# Side-chain swaps in a nanobody against a HEAT repeat protein

A phenylalanine projects from one of the target's helices, with leucines and an isoleucine nearby and charged side chains around them. This is the site our nanobody (VHH) faces. The target is a HEAT repeat domain-containing protein from Bacteroidota, and the sequence may represent just one domain.

Target: MTKAESIKKLLHSNVKEQIVEGLKEFEQHRFVELIPELLHLYEQNDDDINRIIIFLLTNMKQKNGVDILVQSLKTLSSLNKHPELIRVCWENGLNYSSYLDFFAELFTQSSYEIALEAFTVIEENIENANQQQVEACIKVLQNAENNISPMLQSLYKELMLLLEHRINSY

Starting nanobody: QVQLVESGGGLVQAGGSLRLSCAASRSRLSDYLVGWYRQAPGKQRELVADITRSGSTNYADSVKGRFTIARDNAKNTAYLQMNSLKPEDTAVYYCNAALDRDLGFGLWGQGTQVTVSS

Co-folded model of the target and the binder:
């Protein structure tokens, strides 16, 4: 049994102490292919386990985990209830510039809390983005303009100014 | 990456005071139990004080009445006020941000030297 398989077995147990042991082993080995398993655990709504998962994702250093994390977030039906999962994407300091359009979609479709976190991911990653990535982000926001909640109007304006400024620098 | 940065250490005469700071750059320190630990040369690292997310404090017997831990969540910083310093307080002081005492997950700073001369 590989170390990754043994960790996955612990994470799939229905015993909290074994799940925590699996999370400690994940911390030691950082197998990015197990990130979907962490998000599956997150949906079980145990506060202690979820605080550990946020800690682990916030402290992720592996650049190759970015794609896996974002794809896992895209499939998470409860994402709009978990602004802390979006916050991970700017707190861990990794490069999310390939996903600005995804965070723009979250901004336009979500509560103020989610929108603020998505805005912050875009803001933190805009200097790393190429022109095509910024243009795709702008297009998402422009297409949603007439449906932006009144609560978000000021933040929408700031986000568009930020993106338009970046476009002019290419 | 998440980083804790200690500051405020230095050389001070016995009976003097120092204020240590622990700042987090990206993580919300309000989510953590924050503790100060110290390690003198050749000794094990020991807990000096900690403060829970709700503000409850705990102190080592050797520092009670002389040291005060506090947190300022708006500045994302925790403090250790050290008064009536003794040569026995000489150590490297480390900040720790933990999820709780029992889960075993947390962050450590690199430490700040405190030296108390007689």
């Amino acid at each position: 049994m590989t170390k990754a398989e043994s960790i996955k077995k612990l994470l799939h147990s229905n015993v909290k102490e074994q799940i925590v042991e699996g999370l400690k082993e994940f911390e030691q080995h950082r197998f990015v292919e197990l990130i979907p398993e962490l998000l599956h655990l997150y949906e079980q709504n145990d506060d202690d386990i979820n605080r550990i998962i946020i800690f682990l994702l916030t402290n992720m250093k592996q650049k190759n985990g970015v794609d896996i994390l974002v794809q896992s977030l895209k499939t998470l039906s409860s994402l709009n209830k978990h602004p802390e999962l979006i916050r991970v994407c700017w707190e861990n300091g990794l490069n999310y510039s390939s996903y600005l359009d995804f965070f723009a979609e979250l901004f336009t479709q979500s509560s103020y809390e989610i929108a603020l976190e998505a805005f912050t991911v875009i803001e933190e990653n805009i200097e790393n983005a190429n022109q095509q990535q910024v243009e795709a982000c702008i297009k998402v926001l422009q297409n949603a303009e007439n449906n932006i909640s009144p609560m978000l109007q000021s933040l929408y304006k700031e986000l568009m100014l930020l993106l338009e400024h970046r476009i002019n620098s290419y | 990456q998440v980083q804790l940065v200690e500051s405020g250490g230095g050389l001070v005469q016995a009976g003097g005071s120092l204020r240590l700071s622990c700042a987090a750059s990206r993580s919300r320190l309000s989510d953590y139990l924050v503790g100060w630990y110290r390690q003198a040369p050749g000794k094990q690292r020991e807990l000096v004080a900690d403060i829970t997310r709700s503000g409850s404090t705990n102190y080592a017997d050797s520092v009670k009445g002389r040291f005060t831990i506090a947190r300022d969540n708006a500045k994302n910083t925790a403090y250790l006020q050290m008064n009536s310093l003794k040569p026995e307080d000489t150590a490297v002081y480390y900040c720790n941000a933990a999820l709780d005492r029992d889960l075993g997950f947390g962050l450590w700073g690199q430490g700040t030297q405190v030296t108390v001369s007689s």

All structures and binding effects here come from computation rather than measurement. Numbering is sequential along each chain, not by an antibody convention.

That phenylalanine is the target's Phe55. At the start, the nanobody meets it with Tyr32 from CDR1 and with Leu99, Phe105 and Leu107 from CDR3. CDR1 also reaches the target's Arg87, Trp90, Glu91 and Glu124, while the nanobody's N-terminus lies against Asn59 and Lys61. Each mutant is compared with the working design, the best one so far.

## Gly104Asn/Gly106Ser

Predicted binding is improved. In CDR3, Gly104 has no lasting contact, whereas Asn104 rests against the target's Lys24. Position 106 only grazes the target's Phe55 as either glycine or serine. The added contact may help, and replacing glycines may stiffen the loop, but neither swap can be credited alone. Both enter the working design.

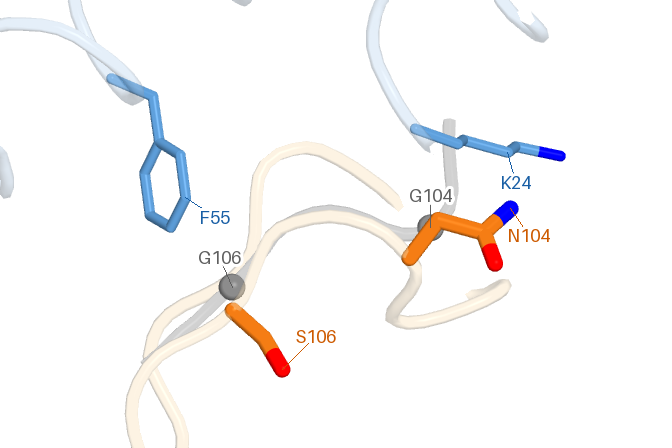
Gly104Asn/Gly106Ser near Lys24 and Phe55, with old side chains in gray, new ones in orange and target residues in blue. The close-ups each come from a single predicted structure, whose polar contacts are dashed; some don't hold up in repeat predictions, and the text doesn't count them.

## Leu99Glu

This mutant is expected to be a much weaker binder. Leu99 in CDR3 lies against the target's Arg51, Ile52 and Phe55. Glutamate forms a salt bridge with Arg51 but leaves the other two, and the nanobody's Asp31 loses its backbone hydrogen bond to Arg51. The charge pair apparently cannot repay the loss of nonpolar packing and that bond, so Leu99 stays.

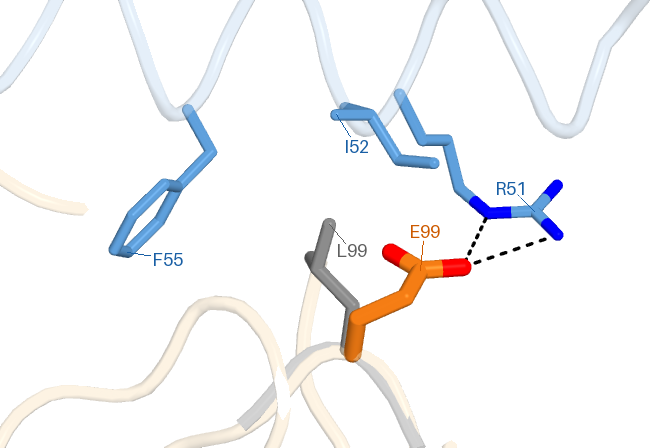
Leu99Glu beside the target's Arg51, Ile52 and Phe55.

## Ser27Tyr/Phe105Tyr

Predicted binding is sharply reduced. In CDR1, Ser27 just brushes the target's Thr58 and Glu91, while Tyr27 leans on Thr58 and Asn59 and hydrogen-bonds to the latter.

In CDR3, Phe105 nestles among the target's Leu23, Lys24, Glu27, Ile52, Phe55 and Leu56. Tyr105 gives up Leu23, Lys24 and Leu56. The nanobody's Leu99 also parts from Phe55, and Asn104 from Lys24. A hydroxyl may fit poorly among the leucines, though Tyr27 could share the blame. Neither swap is kept.

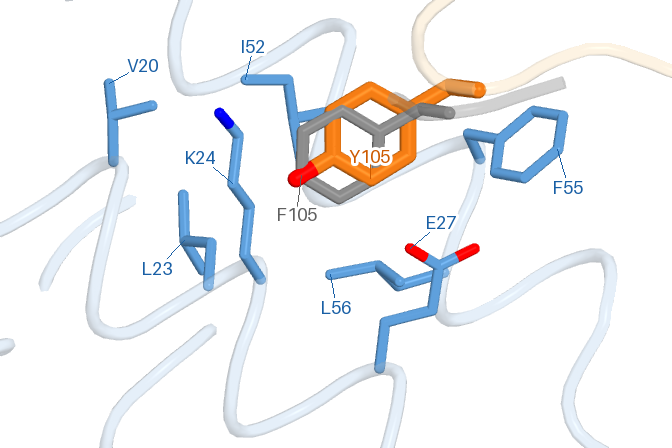
Phe105Tyr among the target's Leu23, Lys24, Glu27, Ile52, Phe55 and Leu56.

## Leu99Phe/Leu107Glu

These CDR3 swaps are expected to give a stronger binder. Phe99 retains the target's Arg51 and Ile52, releases Phe55 and reaches Asp48. Leu107 rests on Phe55, but Glu107 finds no consistent partner in this model. New hydrogen bonds also appear through the nanobody's backbone, from Gln1 to the backbone of the target's Thr58, from Val2 to Asn59 and from Ser27 to Glu91.

Unlike glutamate at 99, the ring preserves nonpolar contact with Ile52, which may be why it is accommodated. The gain belongs to the pair, and both swaps are carried forward.

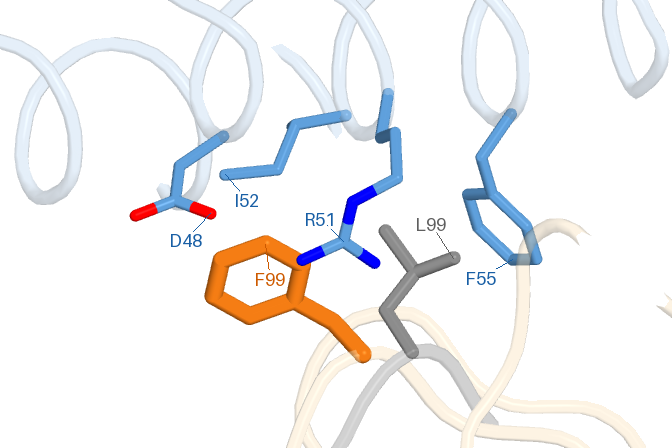
Leu99Phe beside the target's Asp48, Arg51, Ile52 and Phe55.

## Arg26Tyr/Ser106Asn

Predicted binding is greatly reduced, and the mutant cannot be placed reliably on the target. In the working design, Arg26 of CDR1 hydrogen-bonds to the backbone of the target's Trp90, lies along Glu91 and forms a salt bridge with Glu124. Tyrosine lacks the positive charge that suits this acidic patch. That is a plausible cause, since Ser106 hardly meets Phe55, but the swaps are not separated. Both are dropped.

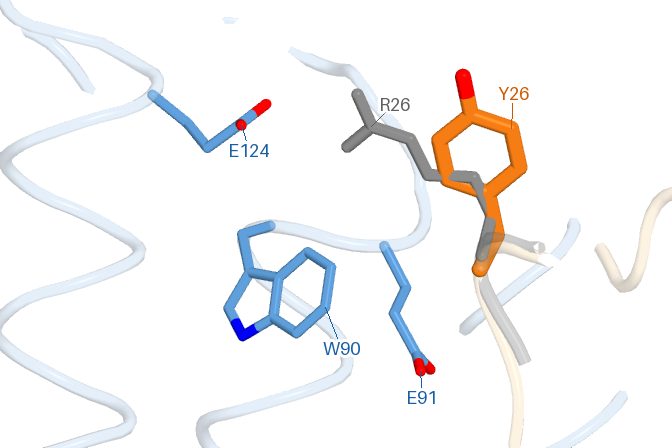
Arg26Tyr laid onto the earlier design's pose, near the target's Trp90, Glu91 and Glu124.

## Arg53Tyr/Ser106Tyr

A far weaker binder is expected, with no dependable model of the complex. Arg53 in CDR2 sits against the target's Arg51, so tyrosine would remove a close pairing of like charges. It might also sacrifice useful packing, and a ring in place of the small Ser106 might crowd CDR3. The contacts do not settle the cause, and the working design stands.

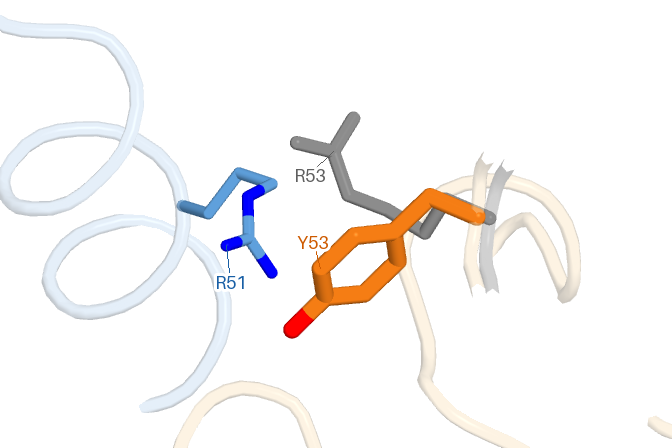
Arg53Tyr laid onto the earlier design's pose, next to the target's Arg51.

## Asp31Ser

With this CDR1 swap, predicted binding is improved. Aspartate and serine both hydrogen-bond to the target's Arg51 through their backbone, so the contacts do not explain the gain. Perhaps a small neutral side chain is easier to accommodate at a site that includes the target's Asp47 and Asp48. Ser31 joins the working design.

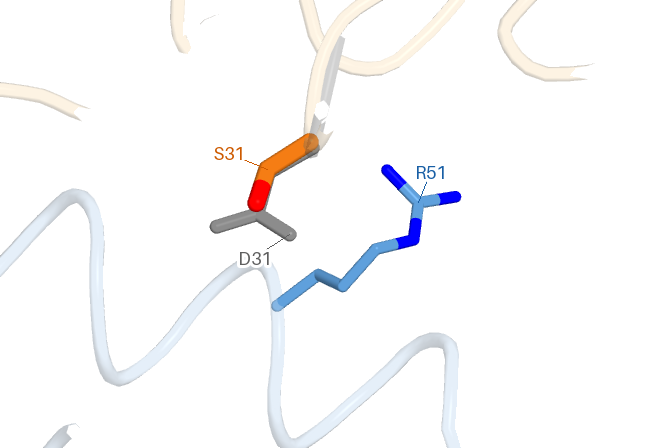
Asp31Ser next to the target's Arg51.

## Arg28Tyr/Phe105Leu

Predicted binding is strongly reduced, and the mutant's position on the target is uncertain. Arg28 in CDR1 lies against the target's Arg87, another meeting of positive charges that tyrosine would relieve. Leucine at 105 remains nonpolar but lacks the flat ring that spans from the target's Leu23 to Phe55. Poorer filling there could outweigh any relief, although either swap may be responsible. Neither is retained.

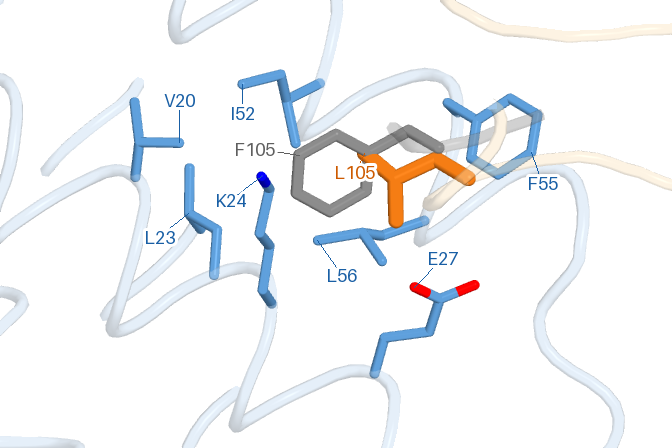
Phe105Leu among the target's Leu23, Lys24, Glu27, Ile52, Phe55 and Leu56.

## Phe105Val/Ser106Ile

This pair is expected to bind much more weakly, and no credible pose emerges. Valine is probably too short to reach the target's Leu23 and Leu56 as Phe105 does. Isoleucine adds bulk where Ser106 only skims the target's Phe55, and adjacent beta-branched residues may also reshape CDR3. Both swaps are discarded.

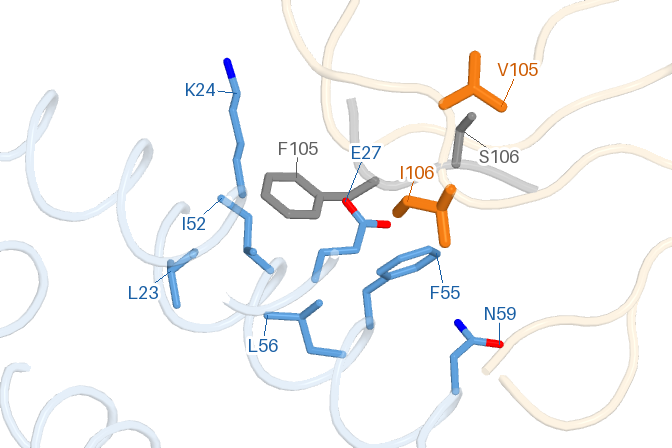
Phe105Val/Ser106Ile laid onto the earlier design's pose, near the target's Leu23, Ile52, Phe55, Leu56 and Asn59.

## Phe105Met

Predicted binding is greatly reduced, with no reliable placement on the target. Because this swap comes alone, the loss can be assigned to position 105. Methionine is nonpolar and fairly large, but flexible. We infer that the hollow lined by the target's Leu23, Ile52, Phe55 and Leu56 needs the shape of a rigid ring as well as hydrophobicity. Phe105 stays.

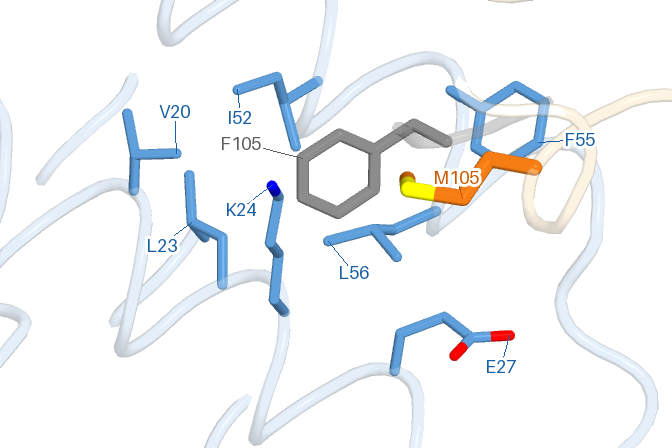
Phe105Met among the target's Leu23, Lys24, Glu27, Ile52, Phe55 and Leu56.

## Phe105Tyr/Ser106Glu

The expected result is a much weaker binder, without a trustworthy pose. Tyrosine keeps the ring but brings a polar tip toward the target's leucines, and glutamate puts a charge where serine brushes the target's Phe55. Both mutants carrying Tyr105 fare badly, which suggests the hydroxyl is unwelcome, though neither tests it alone. The pair is set aside.

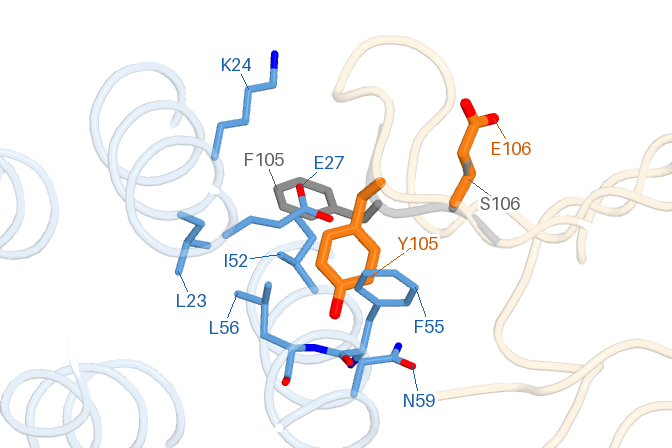
Phe105Tyr/Ser106Glu laid onto the earlier design's pose, near the target's Leu23, Ile52, Phe55, Leu56 and Asn59.

## Asn104Gln/Phe105Trp

Here predicted binding is steeply reduced, and the arrangement of the complex is unresolved. Glutamine lengthens the side chain that rests on the target's Lys24, while tryptophan enlarges the ring beside Ile52 and Phe55. The indole may be too bulky for that space, but a contribution from Gln104 cannot be excluded. Asn104 and Phe105 remain.

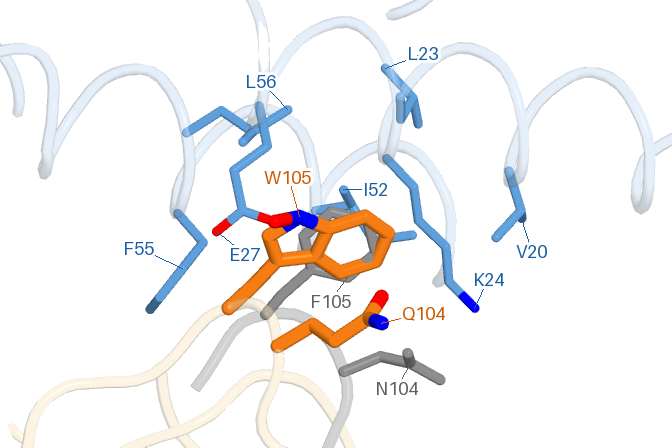
Asn104Gln/Phe105Trp among the target's Leu23, Lys24, Glu27, Ile52, Phe55 and Leu56.

## Ser27His

This CDR1 mutant is expected to be a far weaker binder. His27 trades serine's backbone hydrogen bond to the target's Glu91 for packing on Phe55 and Thr58 and a hydrogen bond to Asn59. The nanobody's Glu107 also gains a bond to Asn59.

At the N-terminus, however, Gln1 loses its packing on Asn59 and its backbone bond with Glu91, and Val2 loses its backbone bond to Asn59. The ring seems to compete for the surface that these residues use. Tyr27 reaches the same spot in an earlier mutant that also fares badly. Ser27 is kept.

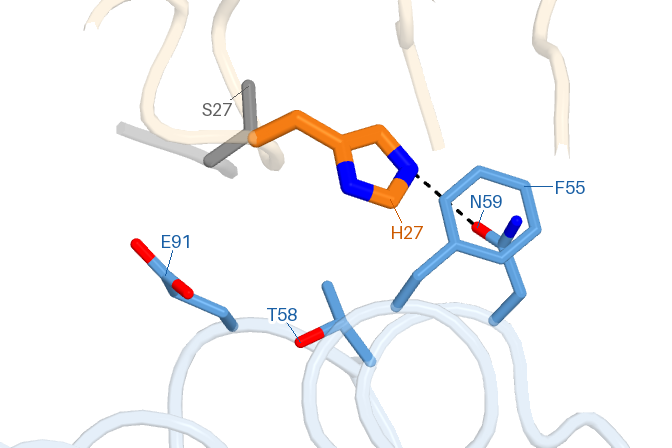
Ser27His near the target's Phe55, Thr58, Asn59 and Glu91.

## Ser31His/Phe105Leu

Predicted binding is heavily reduced, and the modelled pose is too uncertain to interpret. Ser31 bonds to the target's Arg51 through its backbone, which histidine could in principle still do, though with more bulk. Leucine again removes the ring from beside the target's Phe55. That is the likelier cause given Phe105Met, but His31 is not tested alone. Both swaps are dropped.

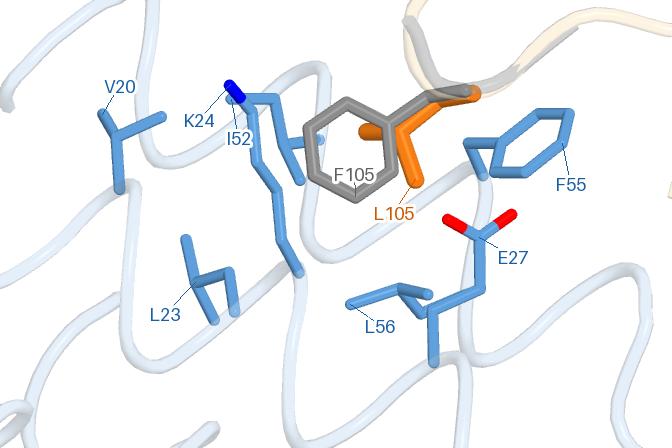
Phe105Leu laid onto the earlier design's pose, among the target's Leu23, Lys24, Glu27, Ile52, Phe55 and Leu56.

## Arg28Val/Phe105Leu

A much weaker binder is predicted, with no convincing placement. Valine would remove both the repulsion and the packing between Arg28 and the target's Arg87. Leu105 now accompanies a large predicted loss with each of its different partners, pointing to the missing ring and leaving the role of position 28 open. Neither swap is adopted.

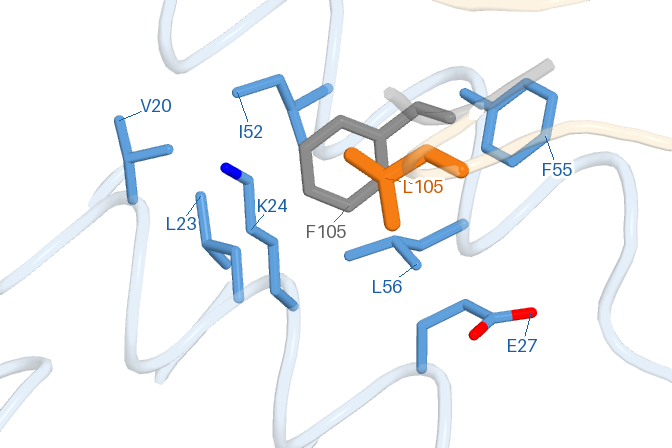
Phe105Leu surrounded by the target's Leu23, Lys24, Glu27, Ile52, Phe55 and Leu56.

## The resulting design

The best design carries Asp31Ser/Leu99Phe/Gly104Asn/Gly106Ser/Leu107Glu. Its predicted binding is greatly improved over the start, and its interface is modelled with confidence. In this model, the nanobody's Glu107 does rest on the target's Phe55, and Arg53 forms a salt bridge with Asp47 while staying beside Arg51.

Final nanobody: QVQLVESGGGLVQAGGSLRLSCAASRSRLSSYLVGWYRQAPGKQRELVADITRSGSTNYADSVKGRFTIARDNAKNTAYLQMNSLKPEDTAVYYCNAAFDRDLNFSEWGQGTQVTVSS

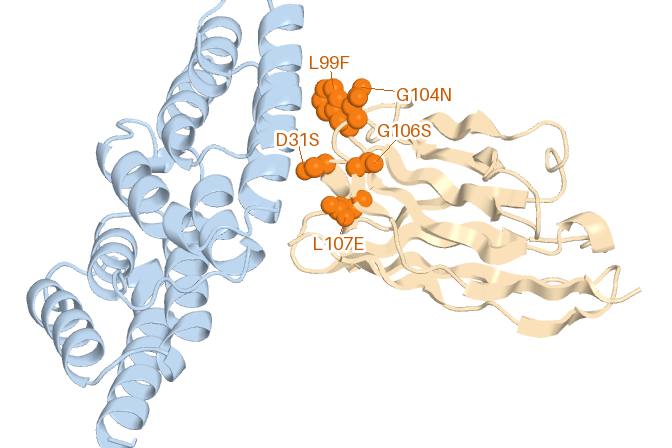
The whole final complex, with the target in pale blue, the nanobody in pale orange and the side chains that differ from the start as orange spheres.

## What this target wants

The predictions favor, above all, phenylalanine at nanobody position 105, set among the target's Leu23, Ile52, Phe55 and Leu56. Every mutant replacing it fares far worse, although only methionine is tested alone. Around it, they favor a nonpolar side chain at 99 against the target's Arg51 and Ile52, and Asn104 against Lys24 together with Ser106. Tyr32 also covers Phe55 but is never varied.

In CDR1, the favored design keeps positively charged Arg26 by the target's Glu91 and Glu124. It has small serines at 27 and 31, whose backbones bond to Glu91 and Arg51, and leaves the N-terminus room to lie along Thr58 and Asn59.

The predictions argue against glutamate at 99 and a ring at 27, even though these make attractive new contacts. Larger residues at 106 and replacements for Arg28 or Arg53 appear only in paired swaps that fare badly, so they call for caution without being ruled out.